# A nanobody against the helical face of a bacterial PIN domain

A methionine lay on one helical face of the target, a bacterial PIN domain-containing protein. Its flexible, sulfur-bearing side chain had leucine and isoleucine for neighbours, with charged residues close by.

The target sequence was: MPDKQVFVLDANIIVSAVLLPRSLTRKAFDKVLRDGEIVVSEAVVNELDEVLRRPKLNNYVHEEERIQFLMMLLRESRIVRGNRVVEDCRDPKDNKYLELALEAGANCILSGDKDLLVLHPYHGIKIRNPQQFLDGE

The starting nanobody was: EVQLVESGGGLVQPGGSLRLSCTASGMSSRFYIMGWYRQAPGNQRELAATIFSNGGTVYADSVKGRFTISRDKNTVYLQMNSLKPEDTAVYYCHLVALGSNGRFKEYWGQGTQVTVSS

The two are predicted to dock like this:
Amino acid sequence: MPDKQVFVLDANIIVSAVLLPRSLTRKAFDKVLRDGEIVVSEAVVNELDEVLRRPKLNNYVHEEERIQFLMMLLRESRIVRGNRVVEDCRDPKDNKYLELALEAGANCILSGDKDLLVLHPYHGIKIRNPQQFLDGE
Amino acid sequence: EVQLVESGGGLVQPGGSLRLSCTASGMSSRFYIMGWYRQAPGNQRELAATIFSNGGTVYADSVKGRFTISRDKNTVYLQMNSLKPEDTAVYYCHLVALGSNGRFKEYWGQGTQVTVSS
């Protein structure tokens, strides 16, 4: 059997997957769960908690359902801790995904953020948007 | 090692109040989700209320406006007002927190019976 792949997902990928269950992003999220393991850091978990509890999202999905999704995600994920610091991303808030990916030995970062995508490949780590990932790139 | 100690159940008349508490110890992460699920005989365990380490709260629709979840340090409280017979259930303290193996895990209390009856 092939080795289990290690994925880092940015928070917007996860939010989009929750809100839009028939979307391309949800298909990519589901494929990640089939192909491997999601890793998270405390910083990423804190961002997910903040974003998923925004009141305006009630227009799309009830808060209880969004919290159940977060609980499922946490159960399926592995937390990775470390003290790597990088400054390679133009948006400093996104360096946490690069730091996490390096610390975890990730195979791929899944993101739609152009500031992250431009860094592909990052120290041997793929950075792909949902379409690229689903296309095998 | 994570441990949960819960208390506060009992028998109460319709319209009455009870306050549940749950104290968590042994957590190794600042992030957690803590609260209560309840299970009536013959039913699946369902969410009643939950609180996050940052103070955010979520309630089931069936208890909204009647139950209030709150936190003081490592102890979470559920204030249950205007109790109805359909609130009769075993209430389980529930925690999602980082385990010793570096993964988030669910932890459950032993449960406390709440009975609302004339």

The methionine was target M71, in a nonpolar stretch with I67, L70 and L74. Nearby, the target presented E42, V45, N46, D49 and R53 on a helix, and S77, R78, I79 and R81 on a loop. Numbering ran sequentially along each chain, without an antibody numbering scheme.

Every structure and outcome described here was a computed prediction, and none was measured in a laboratory. Each design was made by substitution in the current lead, the best nanobody up to that point. The first lead was the starting sequence, which could not be placed on the target with confidence.

## The binder's loops and the nonpolar patch

The first design changed S to P at position 29, in CDR1. In this variant, predicted binding was about as strong as in the current lead. Proline restricts a loop's backbone, but the binder's placement remained uncertain and offered no contacts to interpret. The starting sequence was retained.

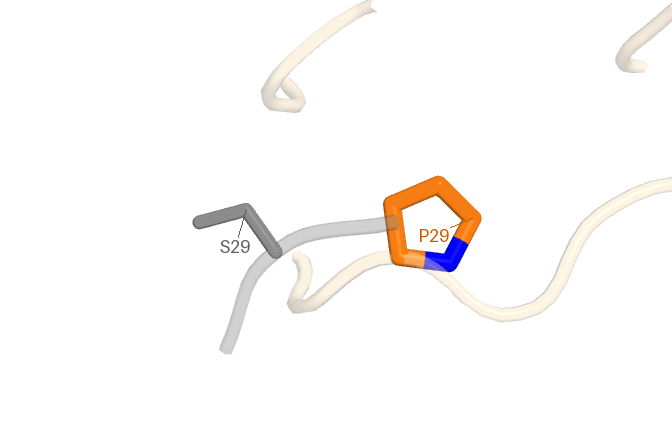
S to P at position 29, with the old binder laid onto the new pose, the old side chain gray and the new one orange; target residues, blue in close-ups, were too distant to be drawn. Throughout, dashed lines are the polar contacts of just the one model drawn; a bond that most other predictions lack is treated as absent in the text.

The next substitution was F to Y at position 104, in CDR3. The predicted change in binding was a large increase, and the design became the lead. The nanobody now took up a defined position, with its Y104 against target L74. Tyrosine keeps the aromatic ring and adds a hydroxyl, but no hydrogen bond from that group appeared, so the contacts did not explain the size of the effect.

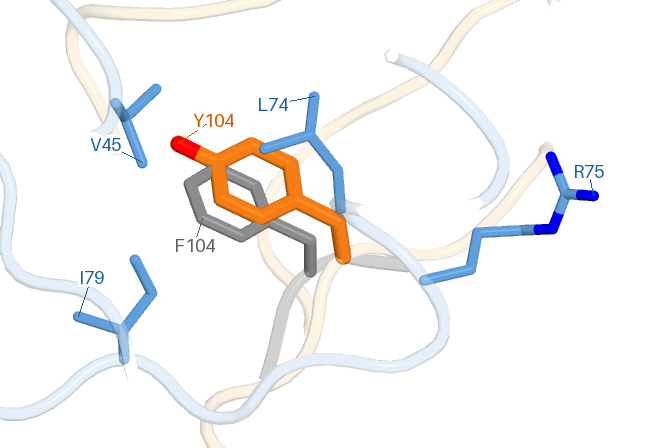
F to Y at position 104, with target V45, L74, R75 and I79.

Changing V to M at position 96, also in CDR3, gave a gain in predicted affinity and was carried forward. Valine had touched only target M71, whereas methionine also reached L74 and R75. The longer, more flexible side chain probably covered the nonpolar patch better than the short, branched one.

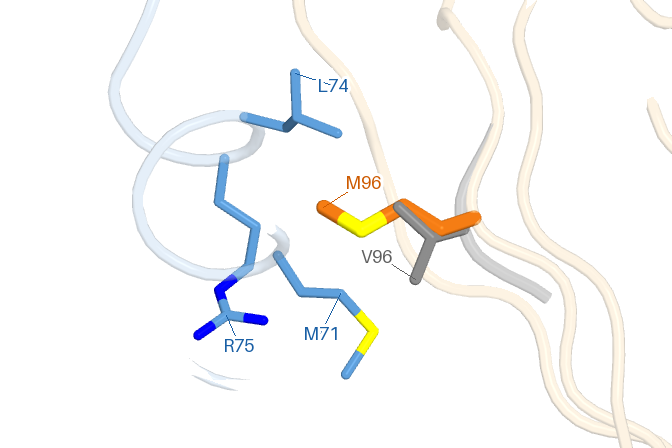
V to M at position 96, with target M71, L74 and R75.

With I to V at position 33, in CDR1, modelled binding was weaker than in the current lead, and isoleucine stayed. Both side chains rested on target M71, but their surroundings differed. Binder Y32 gained a hydrogen bond to target D49 and contact with L70 and L74, while binder F31 left target V45 and D49, and binder Y37 lost its hydrogen bond to target Q68. Removing a little bulk seemed to have rearranged the loop, and the new contacts evidently did not repay the old.

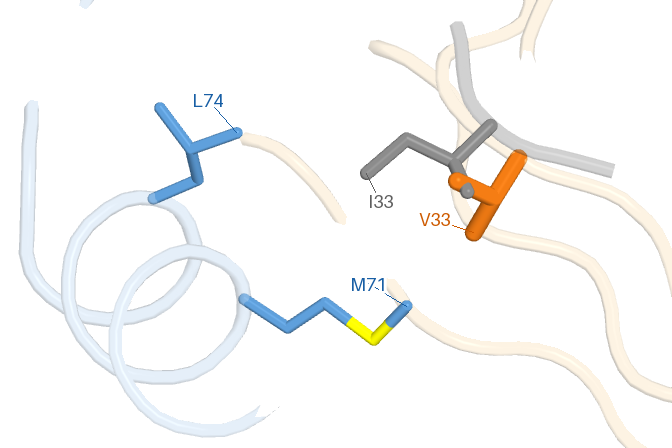
I to V at position 33, with target M71 and L74.

For F to W at position 31, the predicted change in binding was a decrease. The binder's phenylalanine had lain across target V45, D49 and L74, whereas tryptophan found no lasting contact. Binder R30 also came close to target R81, bringing like charges together. The larger ring probably did not fit this space, and the substitution was dropped.

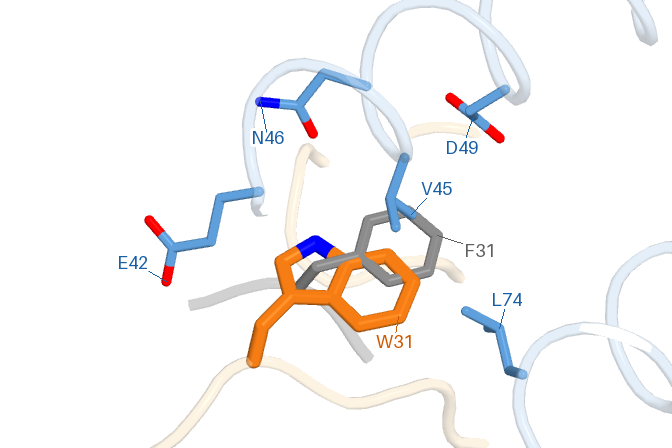
F to W at position 31, with target E42, V45, N46, D49 and L74.

## The charged rim and the edge of the patch

The change of E to D at position 106, in CDR3, brought a predicted affinity gain and gave a new lead. Both acids formed a salt bridge with target R75, so the contacts alone did not account for the difference. Aspartate, shorter by a methylene group, may have held the charge pair with less loss of side-chain freedom.

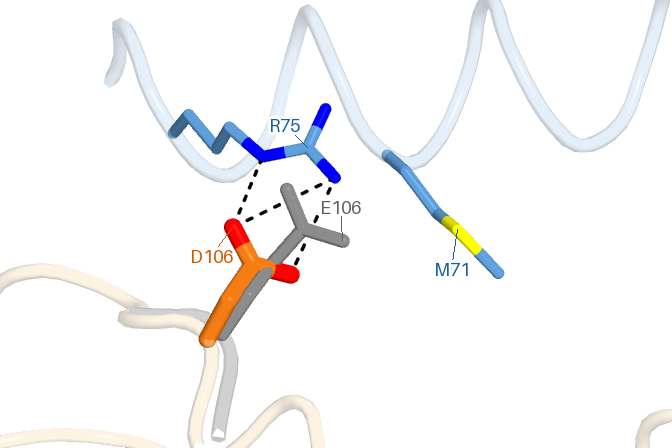
E to D at position 106, with target M71 and R75.

In the design with V to T at position 58, in CDR2, binding was predicted to be about as strong as in the current lead. Valine had packed against target E63 and I67. Threonine hydrogen-bonded to target R53 and E63 and lay against E64 and I67. Elsewhere, binder F52 reached target L70 and the backbone of binder T57 bonded to target R53, but binder F31, Y37 and H94 lost their respective contacts with target D49, Q68 and M71. The gains and losses may have cancelled, and valine was kept.

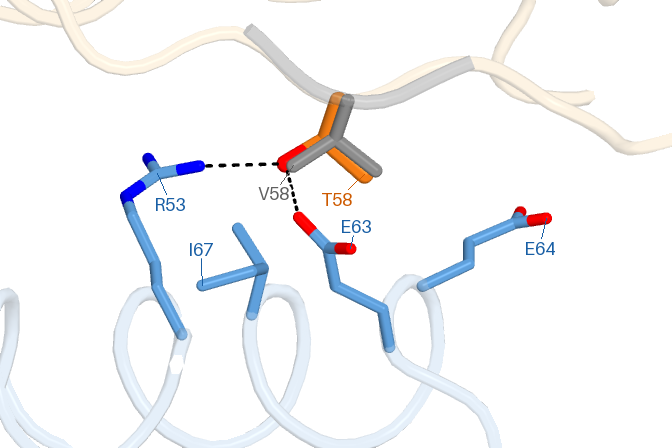
V to T at position 58, with target R53, E63, E64 and I67.

The next design combined F to S at position 52 with Y to W at position 104. Computed binding increased, and both substitutions entered the lead. Binder F52 had pressed against target D49, R53 and I67, while serine made a hydrogen bond to D49. Around it, binder N54 bonded to target N46, the backbone of binder G56 bonded to target R53, and binder V58 reached target E64.

In CDR3, W104 kept the tyrosine's contact with target L74 but not the one it had by then made with I79. Binder H94 left target M71, and binder R103 lost a hydrogen bond to the backbone of target E76. A small polar residue plausibly let CDR2 settle against the charged helix, although neither substitution was tested alone.

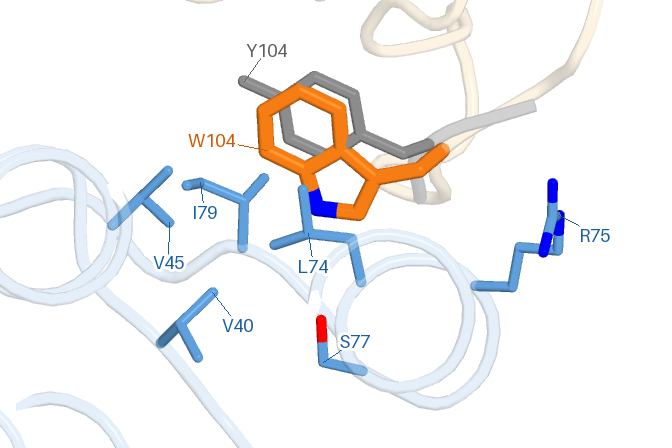
Y to W at position 104, with target V40, V45, L74, R75, S77 and I79.

On this new background, V to T at position 58 gave approximate parity in predicted affinity. Threonine preserved valine's packing against target E63, E64 and I67 and added hydrogen bonds to R53 and E63. Polar groups must give up water to pair at an interface, which may explain why these bonds brought no clear benefit on either occasion. The lead was unchanged.

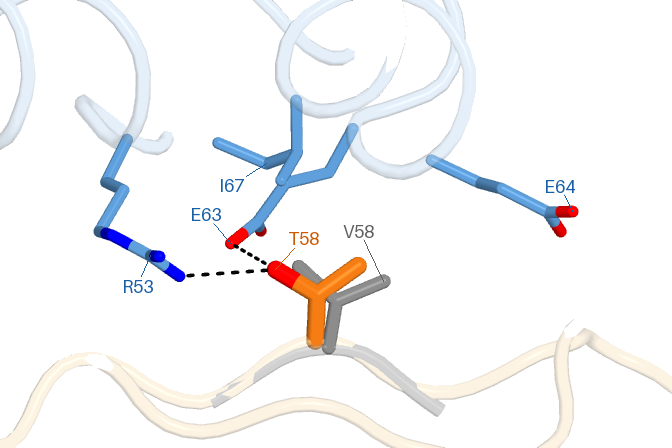
V to T at position 58, with target R53, E63, E64 and I67.

## The target's loop and the polar helix

Three substitutions were then made together: S to R at position 29, M to L at position 96 and L to P at position 98. The modelled association was stronger than in the current lead, and all three were adopted. Binder position 29 had no stable contact before or after. Binder L96 retained target M71 and L74 while giving up R75, and binder P98 lay on target I79 as leucine had.

Elsewhere, the backbones of binder F31 and T57 gained hydrogen bonds to target E42 and R53, respectively, and binder W104 reached target V45. Proline may have stiffened CDR3 and leucine may have fitted more compactly, but the individual contributions could not be separated.

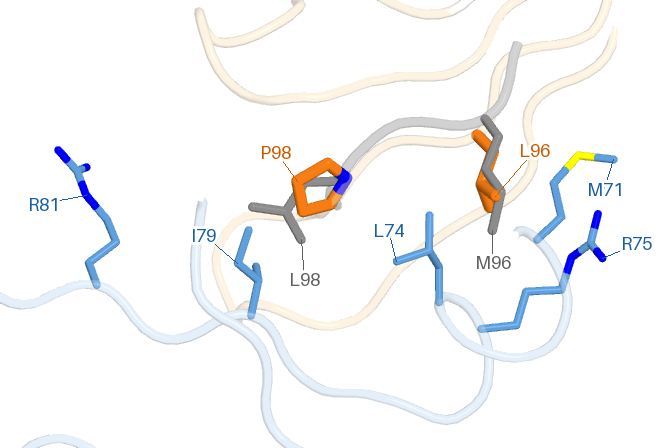
M to L at position 96 and L to P at position 98, with target M71, L74, R75, I79 and R81.

For R to F at position 30, there was essentially no change in predicted binding. Like arginine, phenylalanine lay against target I79 and R81. It also touched target E42, and binder I33 reached target L70. The binder's positive charge thus appeared dispensable here, but the ring offered no clear advantage and was not kept.

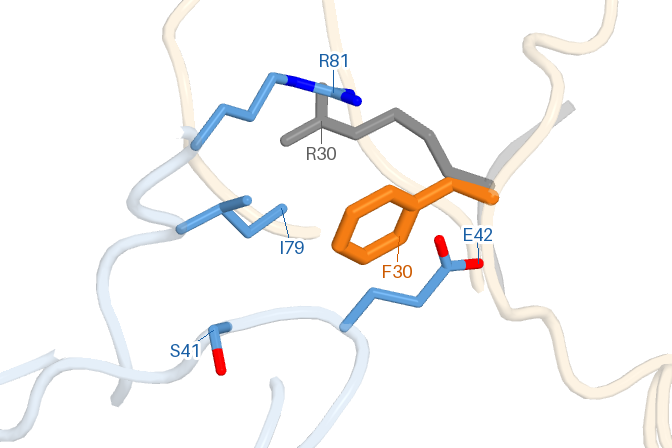
R to F at position 30, with target S41, E42, I79 and R81.

The variant with G to Q at position 56 came out about level in predicted affinity and was set aside. Glycine's backbone hydrogen bond to target R53 gave way to glutamine's packing against D49 and R53, and binder T57 lost its own backbone bond to that arginine. One kind of contact apparently compensated for the other.

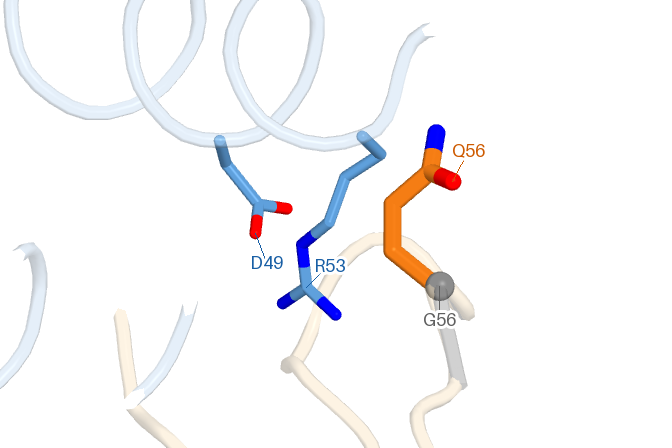
G to Q at position 56, with target D49 and R53.

With T to W at position 57, the expected hold on the target was about as strong as in the current lead, which stood. Both residues bonded to target R53 through the backbone, probably the reason that so large a change of side chain mattered so little.

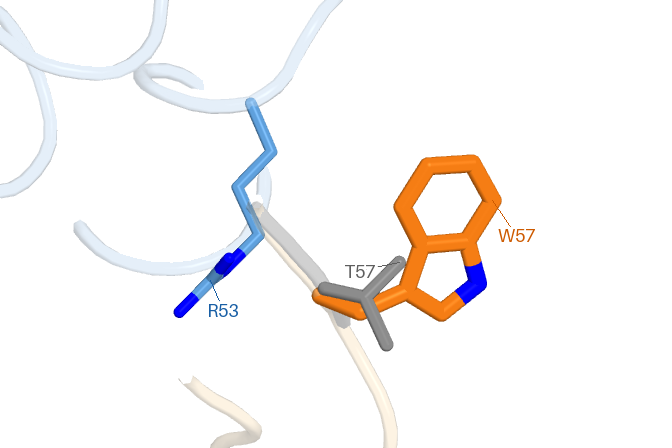
T to W at position 57, with target R53.

For R to Q at position 30 together with T to S at position 50, the computed change in binding was negligible, and neither was retained. Glutamine exchanged arginine's packing against target I79 and R81 for a hydrogen bond to R81. Binder position 50 only grazed target I67 with either residue, and binder F31 lost touch with target L74. Position 30 again seemed tolerant of different chemistry.

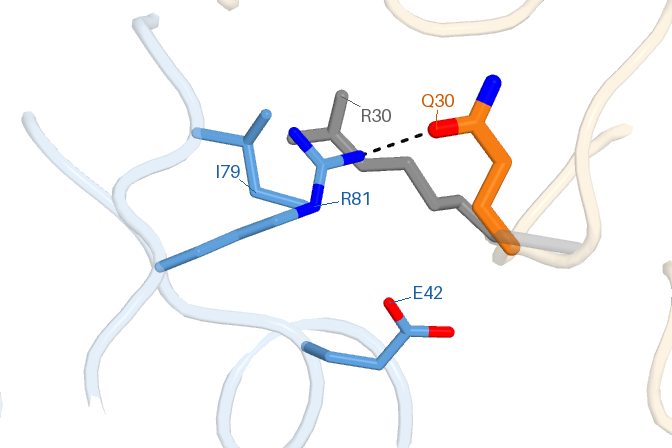
R to Q at position 30, with target E42, I79 and R81.

Pairing F to Y at position 31 with P to V at position 98 gave near parity in predicted affinity, leaving the lead in place. Unlike the earlier tryptophan, tyrosine preserved the packing against target V45, D49 and L74. It also kept the backbone bond to target E42 and added a hydrogen bond to D49. Valine, like proline, rested on target I79. Binder R30 gained contact with target E42, while binder T57 lost its bond to target R53 and binder W104 lost contact with target I79. A single ring seemed to suit position 31, although the two substitutions could have offset each other.

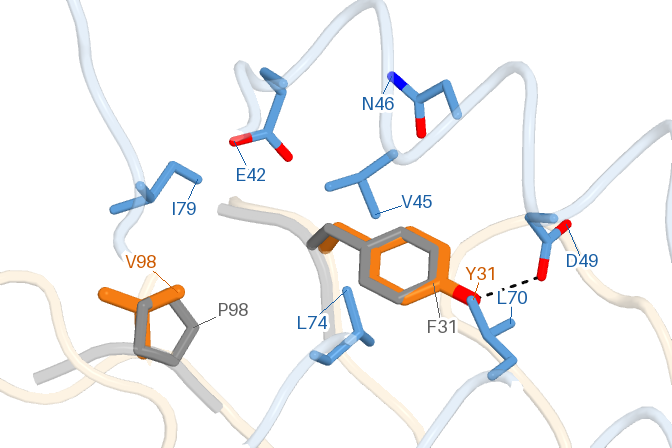
F to Y at position 31 and P to V at position 98, with target E42, V45, N46, D49, L70, L74 and I79.

## The flanks of the site

In the design with Y to N at position 59, predicted binding was about as strong as in the current lead, and tyrosine remained. Tyrosine had only brushed target E63, and asparagine only brushed target E64. The salt bridge from binder framework residue K64 to target E63 disappeared without evident cost, suggesting that it contributed little.

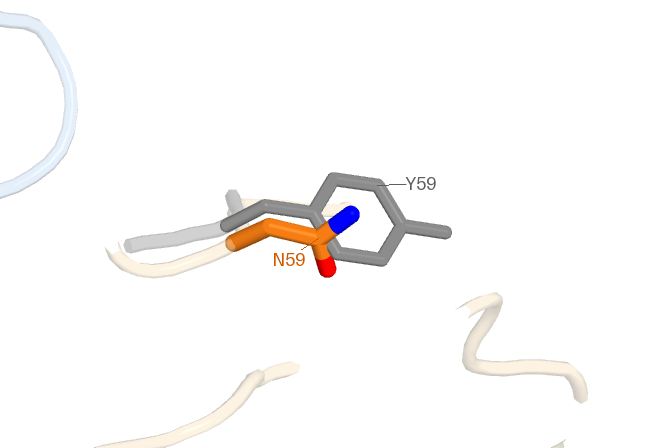
Y to N at position 59, with no target residue near enough to be drawn.

Another design combined S to F at position 52, G to T at position 102 and W to F at position 104. The predicted result was a decrease in binding, and the set was discarded. Binder F52 replaced serine's hydrogen bond to target D49 with packing against D49, R53, I67 and L70. Binder G56 lost its backbone bond to target R53, and binder F31 left target D49 and L74 while gaining packing against E42.

Binder T102 kept glycine's main-chain hydrogen bond with target I79 and added packing against R78 and I79. Binder W104 had touched target V45, L74 and I79 and hydrogen-bonded to S77 and the L74 backbone. Phenylalanine instead touched target V40, L74, S77 and I79 and paired backbone to backbone with S77. The loss of side-chain hydrogen-bond donors at binder positions 52 and 104 was a plausible cause, but no single substitution could be blamed.

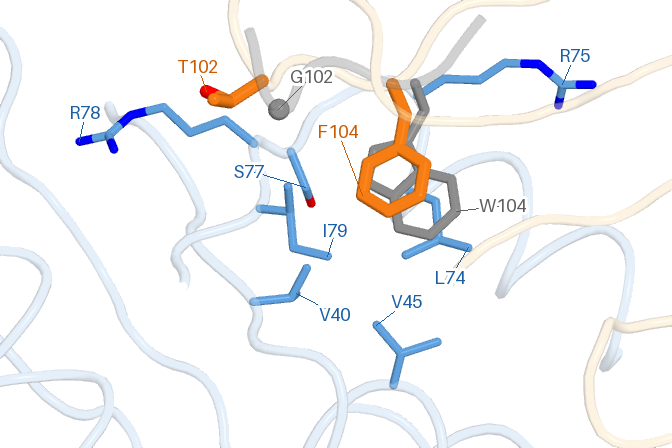
W to F at position 104 and G to T at position 102, with target V40, V45, L74, R75, S77, R78 and I79.

## The interface as a whole

The best design overall carried R29, S52, L96, P98, W104 and D106 in place of the starting residues. It had a confidently modelled interface and was predicted to bind far better than the starting nanobody.

Its sequence was: EVQLVESGGGLVQPGGSLRLSCTASGMSRRFYIMGWYRQAPGNQRELAATISSNGGTVYADSVKGRFTISRDKNTVYLQMNSLKPEDTAVYYCHLLAPGSNGRWKDYWGQGTQVTVSS

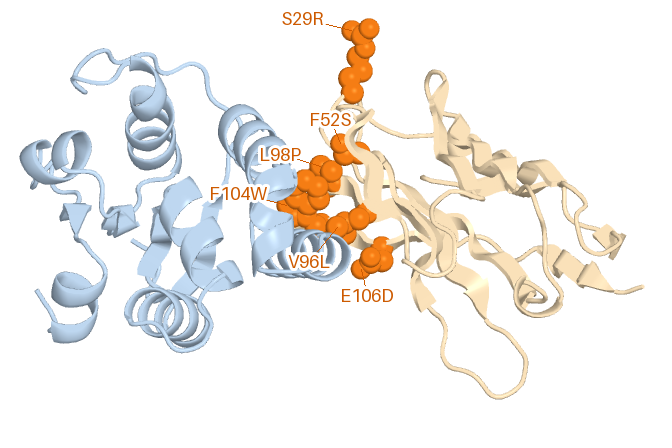
The whole final complex, with the target pale blue, the binder pale orange and the side chains that differed from the start as orange spheres.

The predictions favored nonpolar cover for target M71 and L74. At binder position 33, isoleucine did better than valine. At position 96, methionine did better than valine, and leucine served in the best design. Aromatic residues completed this centre, with a single ring at binder position 31 against target V45, D49 and L74, and a ring able to donate a hydrogen bond, tyrosine or tryptophan, at binder position 104.

Around the centre, the favored designs met polar groups with polar groups. Binder S52 and N54 bonded to target D49, with N54 also reaching target N46. The CDR2 backbone met target R53, and the short acid at binder position 106 paired with target R75. Along the target's loop, binder P98 and the backbone of binder G102 engaged I79.

The predictions disfavored tryptophan at binder position 31, valine at 33, and the combination of phenylalanines at 52 and 104 with threonine at 102. Substitutions at binder positions 30, 50 and 56 to 59 made little difference to expected affinity, even when they added hydrogen bonds or packing.